A nanobody against a bacterial seryl-tRNA synthetase domain-containing protein

The binder covers a mostly helical surface where a row of acidic side chains lies beside a patch of leucine, valine and histidine. This surface belongs to the target, a bacterial seryl-tRNA synthetase domain-containing protein.

Target sequence: MLDIKFLRENPDVVKQNIKNKFQDRKLPLVDEVIELDKENREIKQEVQALRADRNKLSKQIGALMGQGKKEEAEEVKNRLQHLLIVLKN

Starting nanobody: QVQLVESGGGLVQAGGSLRLSCAASGFTVNDYRMRWYRQAPGKEREWVAAIDWRYPVSYYADSVKGRFTISRDNAKNTVYLQMNSLKPEDTAVYYCNVRLEDSYGRPRRYWGQGTQVTVSA

This is the structural model for those sequences.
Amino acid sequence: MLDIKFLRENPDVVKQNIKNKFQDRKLPLVDEVIELDKENREIKQEVQALRADRNKLSKQIGALMGQGKKEEAEEVKNRLQHLLIVLKN
Amino acid sequence: QVQLVESGGGLVQAGGSLRLSCAASGFTVNDYRMRWYRQAPGKEREWVAAIDWRYPVSYYADSVKGRFTISRDNAKNTVYLQMNSLKPEDTAVYYCNVRLEDSYGRPRRYWGQGTQVTVSA
């Protein structure tokens, strides 16, 4: 199984090994994997910000319900529901 | 067809301000999560800010919090990035981004060509 960290750090080595094994048709797949890895790393901070907001909203709901503020808690629940849809995408 | 066109970049001194615009066509900006990214020379592209659809909730990378503001104008189908208190490390090409499903329902990222921001010391 190809190690993504090794591929990230040594793309020319991996590509040369593929060429050495006469598997040149796999070279476009290596490029695709490299691009997907870049995409995954690029979205990391955004995902972390969304998860932090999710955790914040969950705590707010608990606190508002504990204070008897049901209407305010429902508004936060609606926003949390929206955020969960965002995270699934 | 989906298209994003960034504008508003330029040369500015440290401490200054710029407002970037991202004009969108082929989709309605209020229906999708819109994002700004940037890429400095020799570095990987990094996320800067995002604004959610319908709810005007915004998120920022730690490096720009308190200095940058993302917003949108639905009538103009345009997203903005207000950049205040600019630093030389903010120098980069800035890209607008949206993620939409293609005709097969698969998510795909769309990018503009970018706008250069250069912050001099």

All structures and outcomes here are a model's predictions, not laboratory measurements. Numbering runs sequentially along each chain and follows no antibody scheme. Every edit is in the binder, and each step is compared with the reference, the best design so far.

The first step, p.Arg109Glu, replaces a CDR3 arginine that lies against target Glu39 and forms salt bridges with Glu39 and Glu42. Predicted binding is weaker, and the edit is dropped. No reliable pose emerges, plausibly because a carboxylate is repelled by the two glutamates.

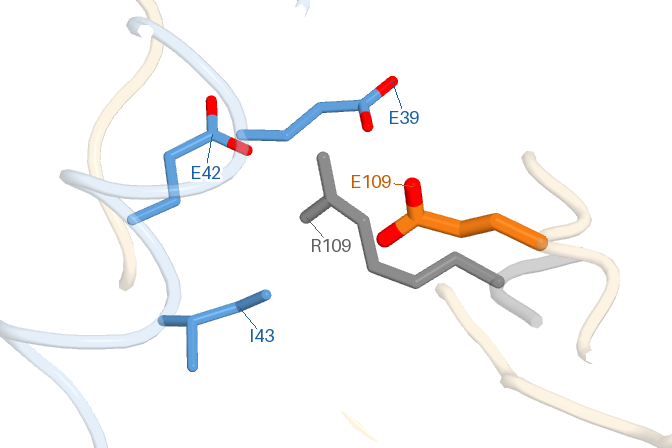
The p.Arg109Glu edit near target Glu39, Glu42 and Ile43, with the old side chain gray, the new one orange and target residues blue. Each close-up shows one of several predicted models, with close polar atoms joined by dashes; the text counts only contacts that most of the models share.

In CDR2, p.Asp52Ile changes a residue that only grazes target His82 and Val86. The edit is predicted to be neutral and is not kept. Isoleucine rests against both, but binder Trp53 loses its contact with His82, so gain and loss may cancel.

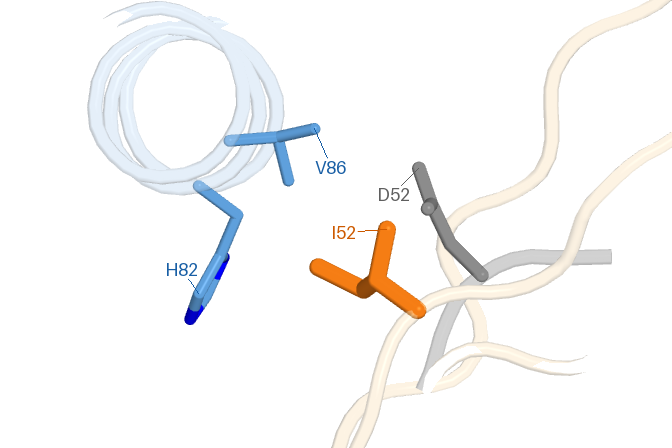
The p.Asp52Ile edit with target His82 and Val86.

With p.Arg109Tyr, an aromatic ring replaces the arginine paired with target Glu39 and Glu42. This is expected to hurt, and the reference stands. The model cannot place the binder with confidence; a bulky, uncharged ring probably suits this acidic spot poorly.

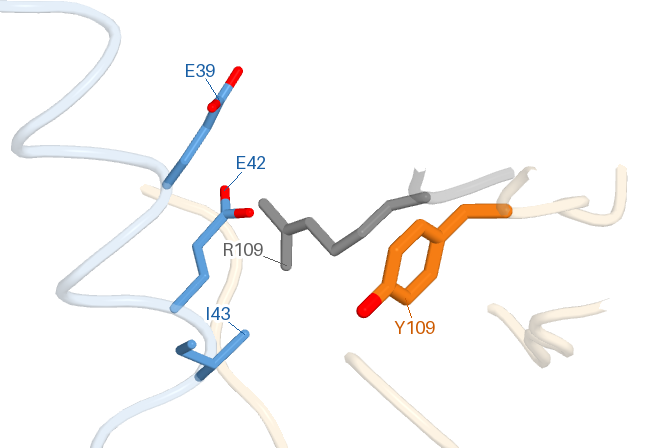
The p.Arg109Tyr edit with target Glu39, Glu42 and Ile43.

The edit p.Asp52Asn removes the charge from the aspartate at the fringe of target His82 and Val86. Predicted binding is about the same, so Asp52 stays. Asparagine meets His82, and binder Arg33 settles against target Glu46. Position 52 appears to tolerate different chemistries.

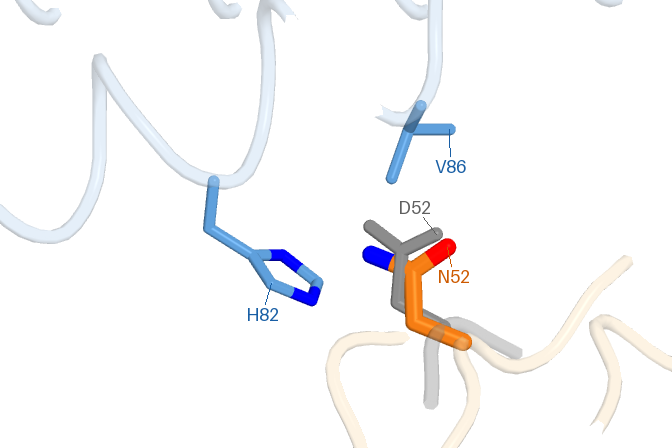
The p.Asp52Asn edit with target His82 and Val86.

Next, p.Pro56Asp replaces a CDR2 proline with no lasting target contact. The change is computed to be favorable and becomes the reference. Aspartate makes no stable contact either, but binder Arg54 now reaches target His82. Removing proline's backbone constraint may let the loop adjust.

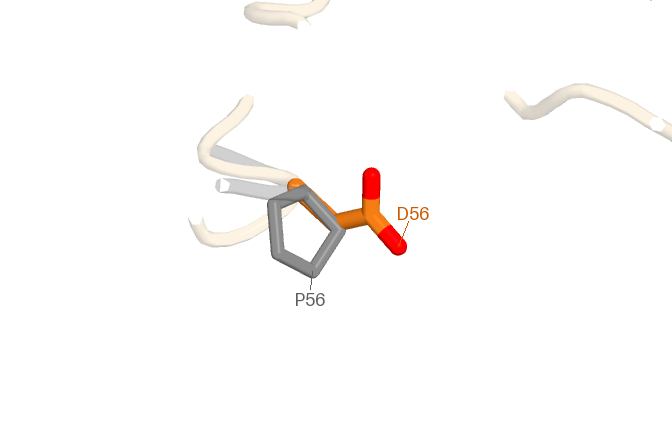
The p.Pro56Asp edit, with no target residue near enough to draw.

The combination p.Asp52Arg/p.Arg54Met/p.Tyr59Met/p.Arg99Tyr alters CDR2 and CDR3. In the reference, Asp52 and Arg54 touch target His82, the former with a hydrogen bond. Tyr59 lies across target Ala49, Leu50 and Asp53, hydrogen bonding to the last, and Arg99 bonds to the backbone of target Asn89. Predicted binding is far weaker, and the set is discarded. No dependable pose remains. Several polar contacts are disturbed together, so no single edit can be blamed.

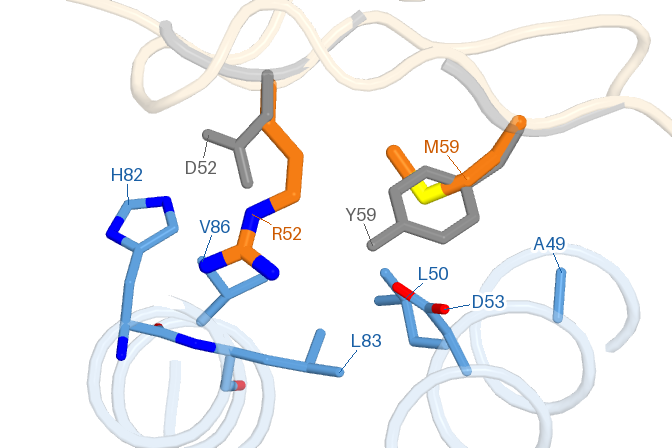
The p.Tyr59Met and p.Asp52Arg edits laid onto the earlier pose, with target Ala49, Leu50, Asp53, His82, Leu83 and Val86.

In p.Arg33Thr/p.Asp52Thr/p.Val57Ile/p.Arg109Lys, the outgoing CDR1 Arg33 pairs with target Glu46, Asp52 bonds to His82, Val57 skims Asp53 and Arg79, and Arg109 pairs with Glu39 and Glu42. The set is predicted to be strongly deleterious and is rejected. The binder's placement is uncertain. Disturbing both arginines on the acidic helix could be responsible, but the edits cannot be separated.

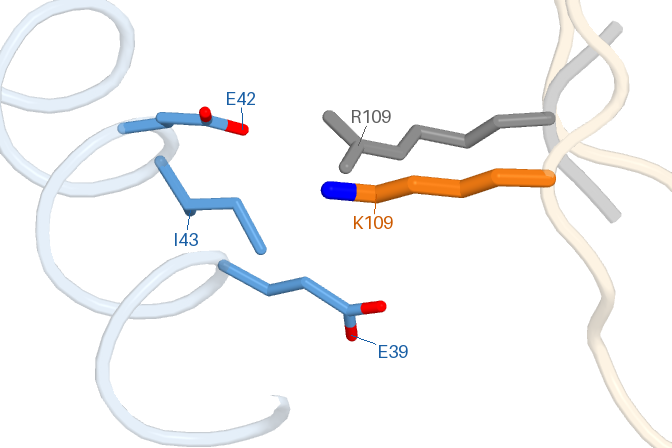
The p.Arg109Lys edit with target Glu39, Glu42 and Ile43.

The step p.Ser103Tyr enlarges a CDR3 residue with no regular partner on the target. Its computed effect is negligible, and serine is retained. Tyrosine finds no partner either, suggesting that this position lies outside the interface.

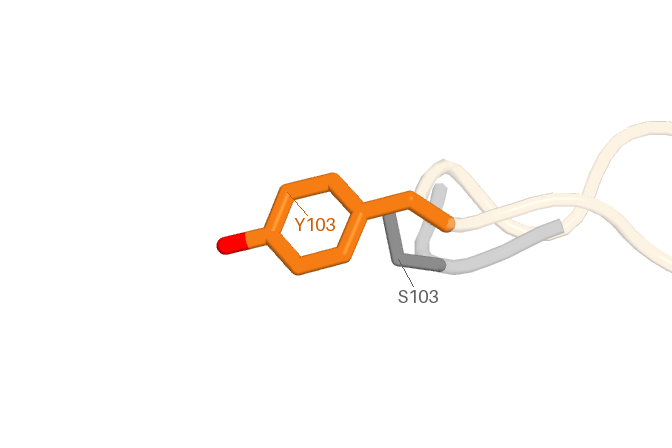
The p.Ser103Tyr edit, with no target residue within drawing range.

The pair p.Arg33Lys/p.Arg54Asn replaces the arginines that form a salt bridge with target Glu46 and lean on target His82, respectively. Predicted binding is much stronger, and this design becomes the reference. The pose shifts: Lys33 only brushes target Glu46 and Val86, while Asn54 meets Ile85. In the framework, binder Glu44 and Arg45 reach target Lys38, and Arg45 gains a salt bridge with Glu35 while giving up its packing against Glu42. Binder Trp53 leaves target His82 and Val86. The shorter side chains may allow a better overall seating, though neither edit can be credited alone.

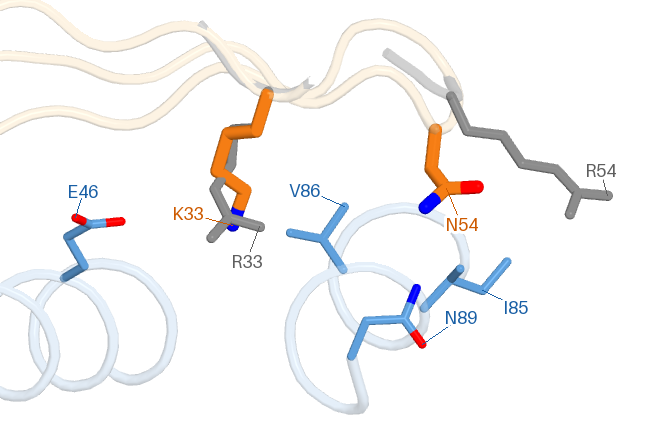
The p.Arg54Asn and p.Arg33Lys edits, with the old binder laid onto the new pose beside target Glu46, Ile85, Val86 and Asn89.

In CDR2, p.Tyr55Gly removes a ring that rests on target His82 and Ile85. This is expected to hurt greatly and is not adopted. Glycine holds no contact, binder Asn54 loses target Ile85, and binder Arg45 leaves target Lys38. A new backbone hydrogen bond between binder Ser58 and target Arg79 apparently cannot replace the ring's packing.

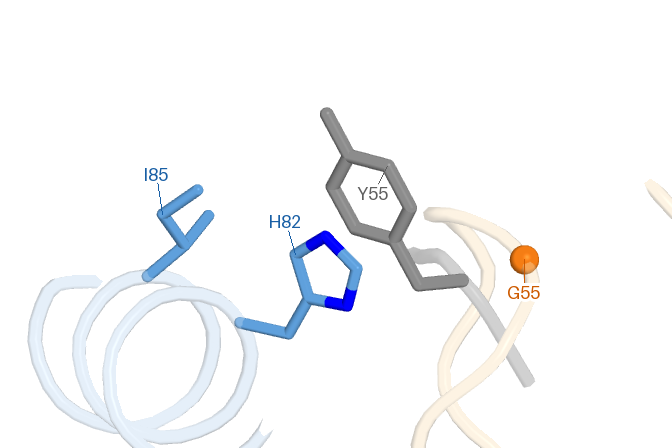
The p.Tyr55Gly edit with target His82 and Ile85.

The edit p.Arg109Gly deletes a side chain that now touches target Glu39 and pairs with Glu42. The prediction is neutral, and arginine stays. Glycine makes no persistent contact, so the salt bridge seems dispensable in this pose. The earlier losses with glutamate and tyrosine may reflect what was introduced, or a greater reliance on arginine in the starting pose.

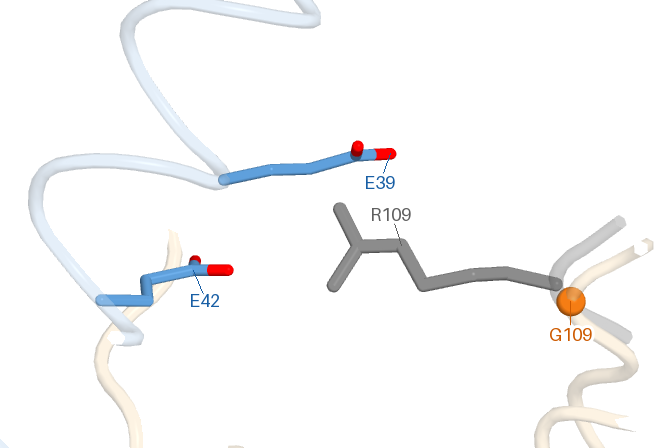
The p.Arg109Gly edit with target Glu39 and Glu42.

The set p.Asn30Ser/p.Trp53Lys/p.Leu100Ile/p.Glu101Arg spans all three CDRs, at positions that have no stable target contact. It is predicted to be beneficial and is carried forward. The new residues make no stable contact either, so contacts do not explain the gain. Added positive charge might complement the acidic surface from a distance.

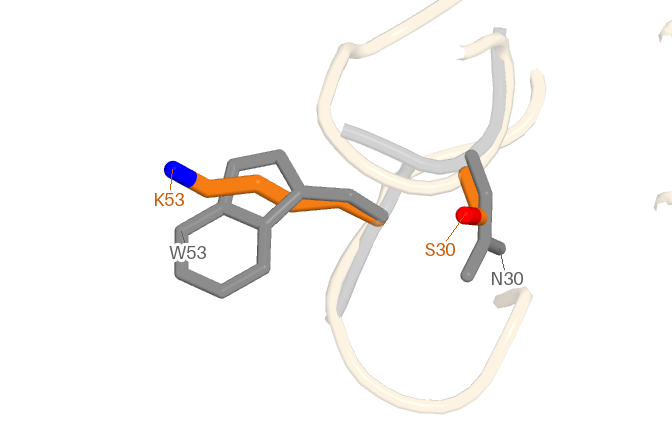
The p.Trp53Lys and p.Asn30Ser edits, with no target residue close enough to draw.

In p.Asn54Leu/p.Tyr55His/p.Arg99His/p.Arg109Tyr, the outgoing Asn54 touches target Ile85, Tyr55 covers His82 and Ile85, Arg99 grazes Glu39, and Arg109 pairs with Glu39 and Glu42. The result is computed to be unfavorable, leaving the reference unchanged. Leu54 meets target Asn89 instead, His55 keeps only His82, His99 has no steady partner, and Tyr109 scarcely reaches Glu39. Lost coverage of Ile85 and lost salt bridges may both contribute.

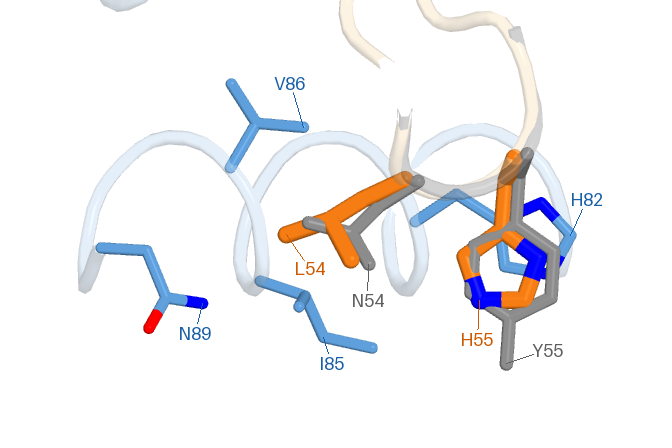
The p.Asn54Leu and p.Tyr55His edits with target His82, Ile85, Val86 and Asn89.

With p.Tyr55Phe, the ring on target His82 and Ile85 loses its hydroxyl. Predicted binding is essentially unchanged, and tyrosine is kept. Phenylalanine preserves both contacts. Taken with the glycine result, this suggests that the ring matters and the hydroxyl does not.

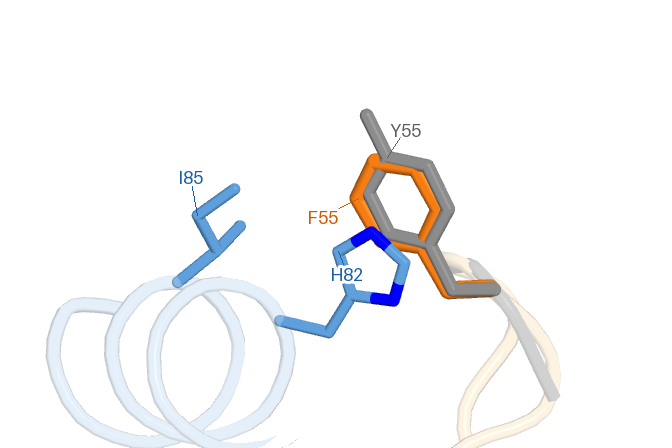
The p.Tyr55Phe edit with target His82 and Ile85.

The pair p.Lys33Met/p.Ser58Trp changes two marginal contacts: Lys33 with target Glu46 and Val86, and CDR2 Ser58 with target Asp53. It is computed to be highly unfavorable and is set aside. The pose shifts, with Met33 on target Val86 and a backbone hydrogen bond between Trp58 and target Arg79. Binder Arg45, Trp47 and Tyr59 gain contacts with target Glu42, Gln45 and Leu83, respectively, but the framework's links to Glu35 and Lys38 disappear. Either the lost charge or the added bulk could unseat the binder.

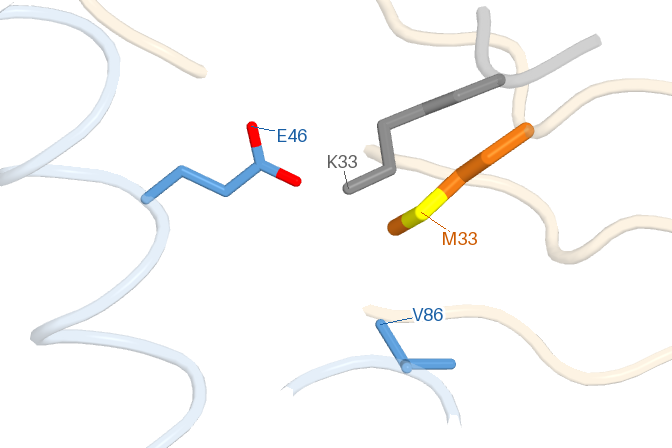
The p.Lys33Met edit with target Glu46 and Val86.

The step p.Asp56Pro/p.Ile100Ala/p.Arg101Lys/p.Pro107Asp alters one CDR2 and three CDR3 residues, none in steady contact with the target. Predicted binding is weaker, and the reference holds. The replacements also lack contacts, yet binder Asn54 loses target Ile85 and binder Val57 loses target Leu83. Restoring proline may constrain CDR2 again, consistent with the earlier edit at 56, although the other edits could contribute.

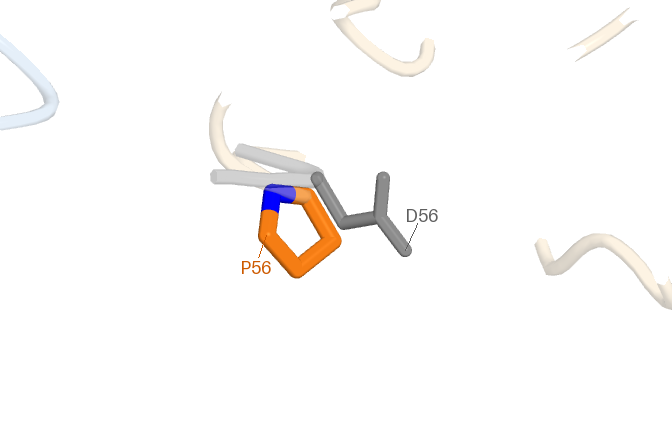
The p.Asp56Pro edit, with no target residue near enough to show.

The best design overall carries p.Asn30Ser/p.Arg33Lys/p.Trp53Lys/p.Arg54Asn/p.Pro56Asp/p.Leu100Ile/p.Glu101Arg. Its predicted binding is far stronger than that of the starting nanobody, and its interface is modelled with confidence.

Final sequence: QVQLVESGGGLVQAGGSLRLSCAASGFTVSDYKMRWYRQAPGKEREWVAAIDKNYDVSYYADSVKGRFTISRDNAKNTVYLQMNSLKPEDTAVYYCNVRIRDSYGRPRRYWGQGTQVTVSA

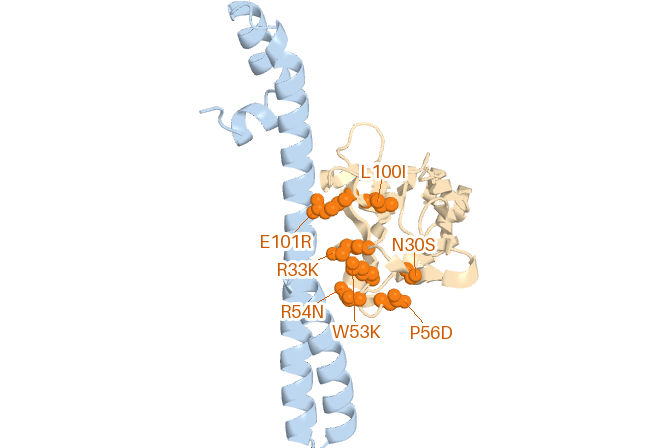
The final complex, with the target pale blue, the binder pale orange and side chains that differ from the start as orange spheres.

On the acidic part of this target, the predictions favor complementary charges. Binder Arg35 pairs with target Glu46, Arg45 with Glu35 and Glu42, and Lys65 with Asp53, while binder Glu44 pairs with target Arg41. Aromatic side chains supply packing: binder Tyr37 on target Glu42, Trp47 on Gln45, Glu46 and Ala49, and Tyr59 on Glu46 and Leu50. Of these positions, only 59 is ever edited, and never alone, so their importance is inferred from the structure. At binder position 109, beside target Glu39 and Glu42, arginine fits and glycine is tolerated, while glutamate and tyrosine are best avoided.

Over target His82, Leu83, Ile85 and Val86, the predictions favor tyrosine or phenylalanine at binder position 55, flanked by Asn54 and Val57, with aspartate rather than proline at 56. They favor Lys33 together with Asn54, and argue against removing the ring at 55 or combining methionine at 33 with tryptophan at 58.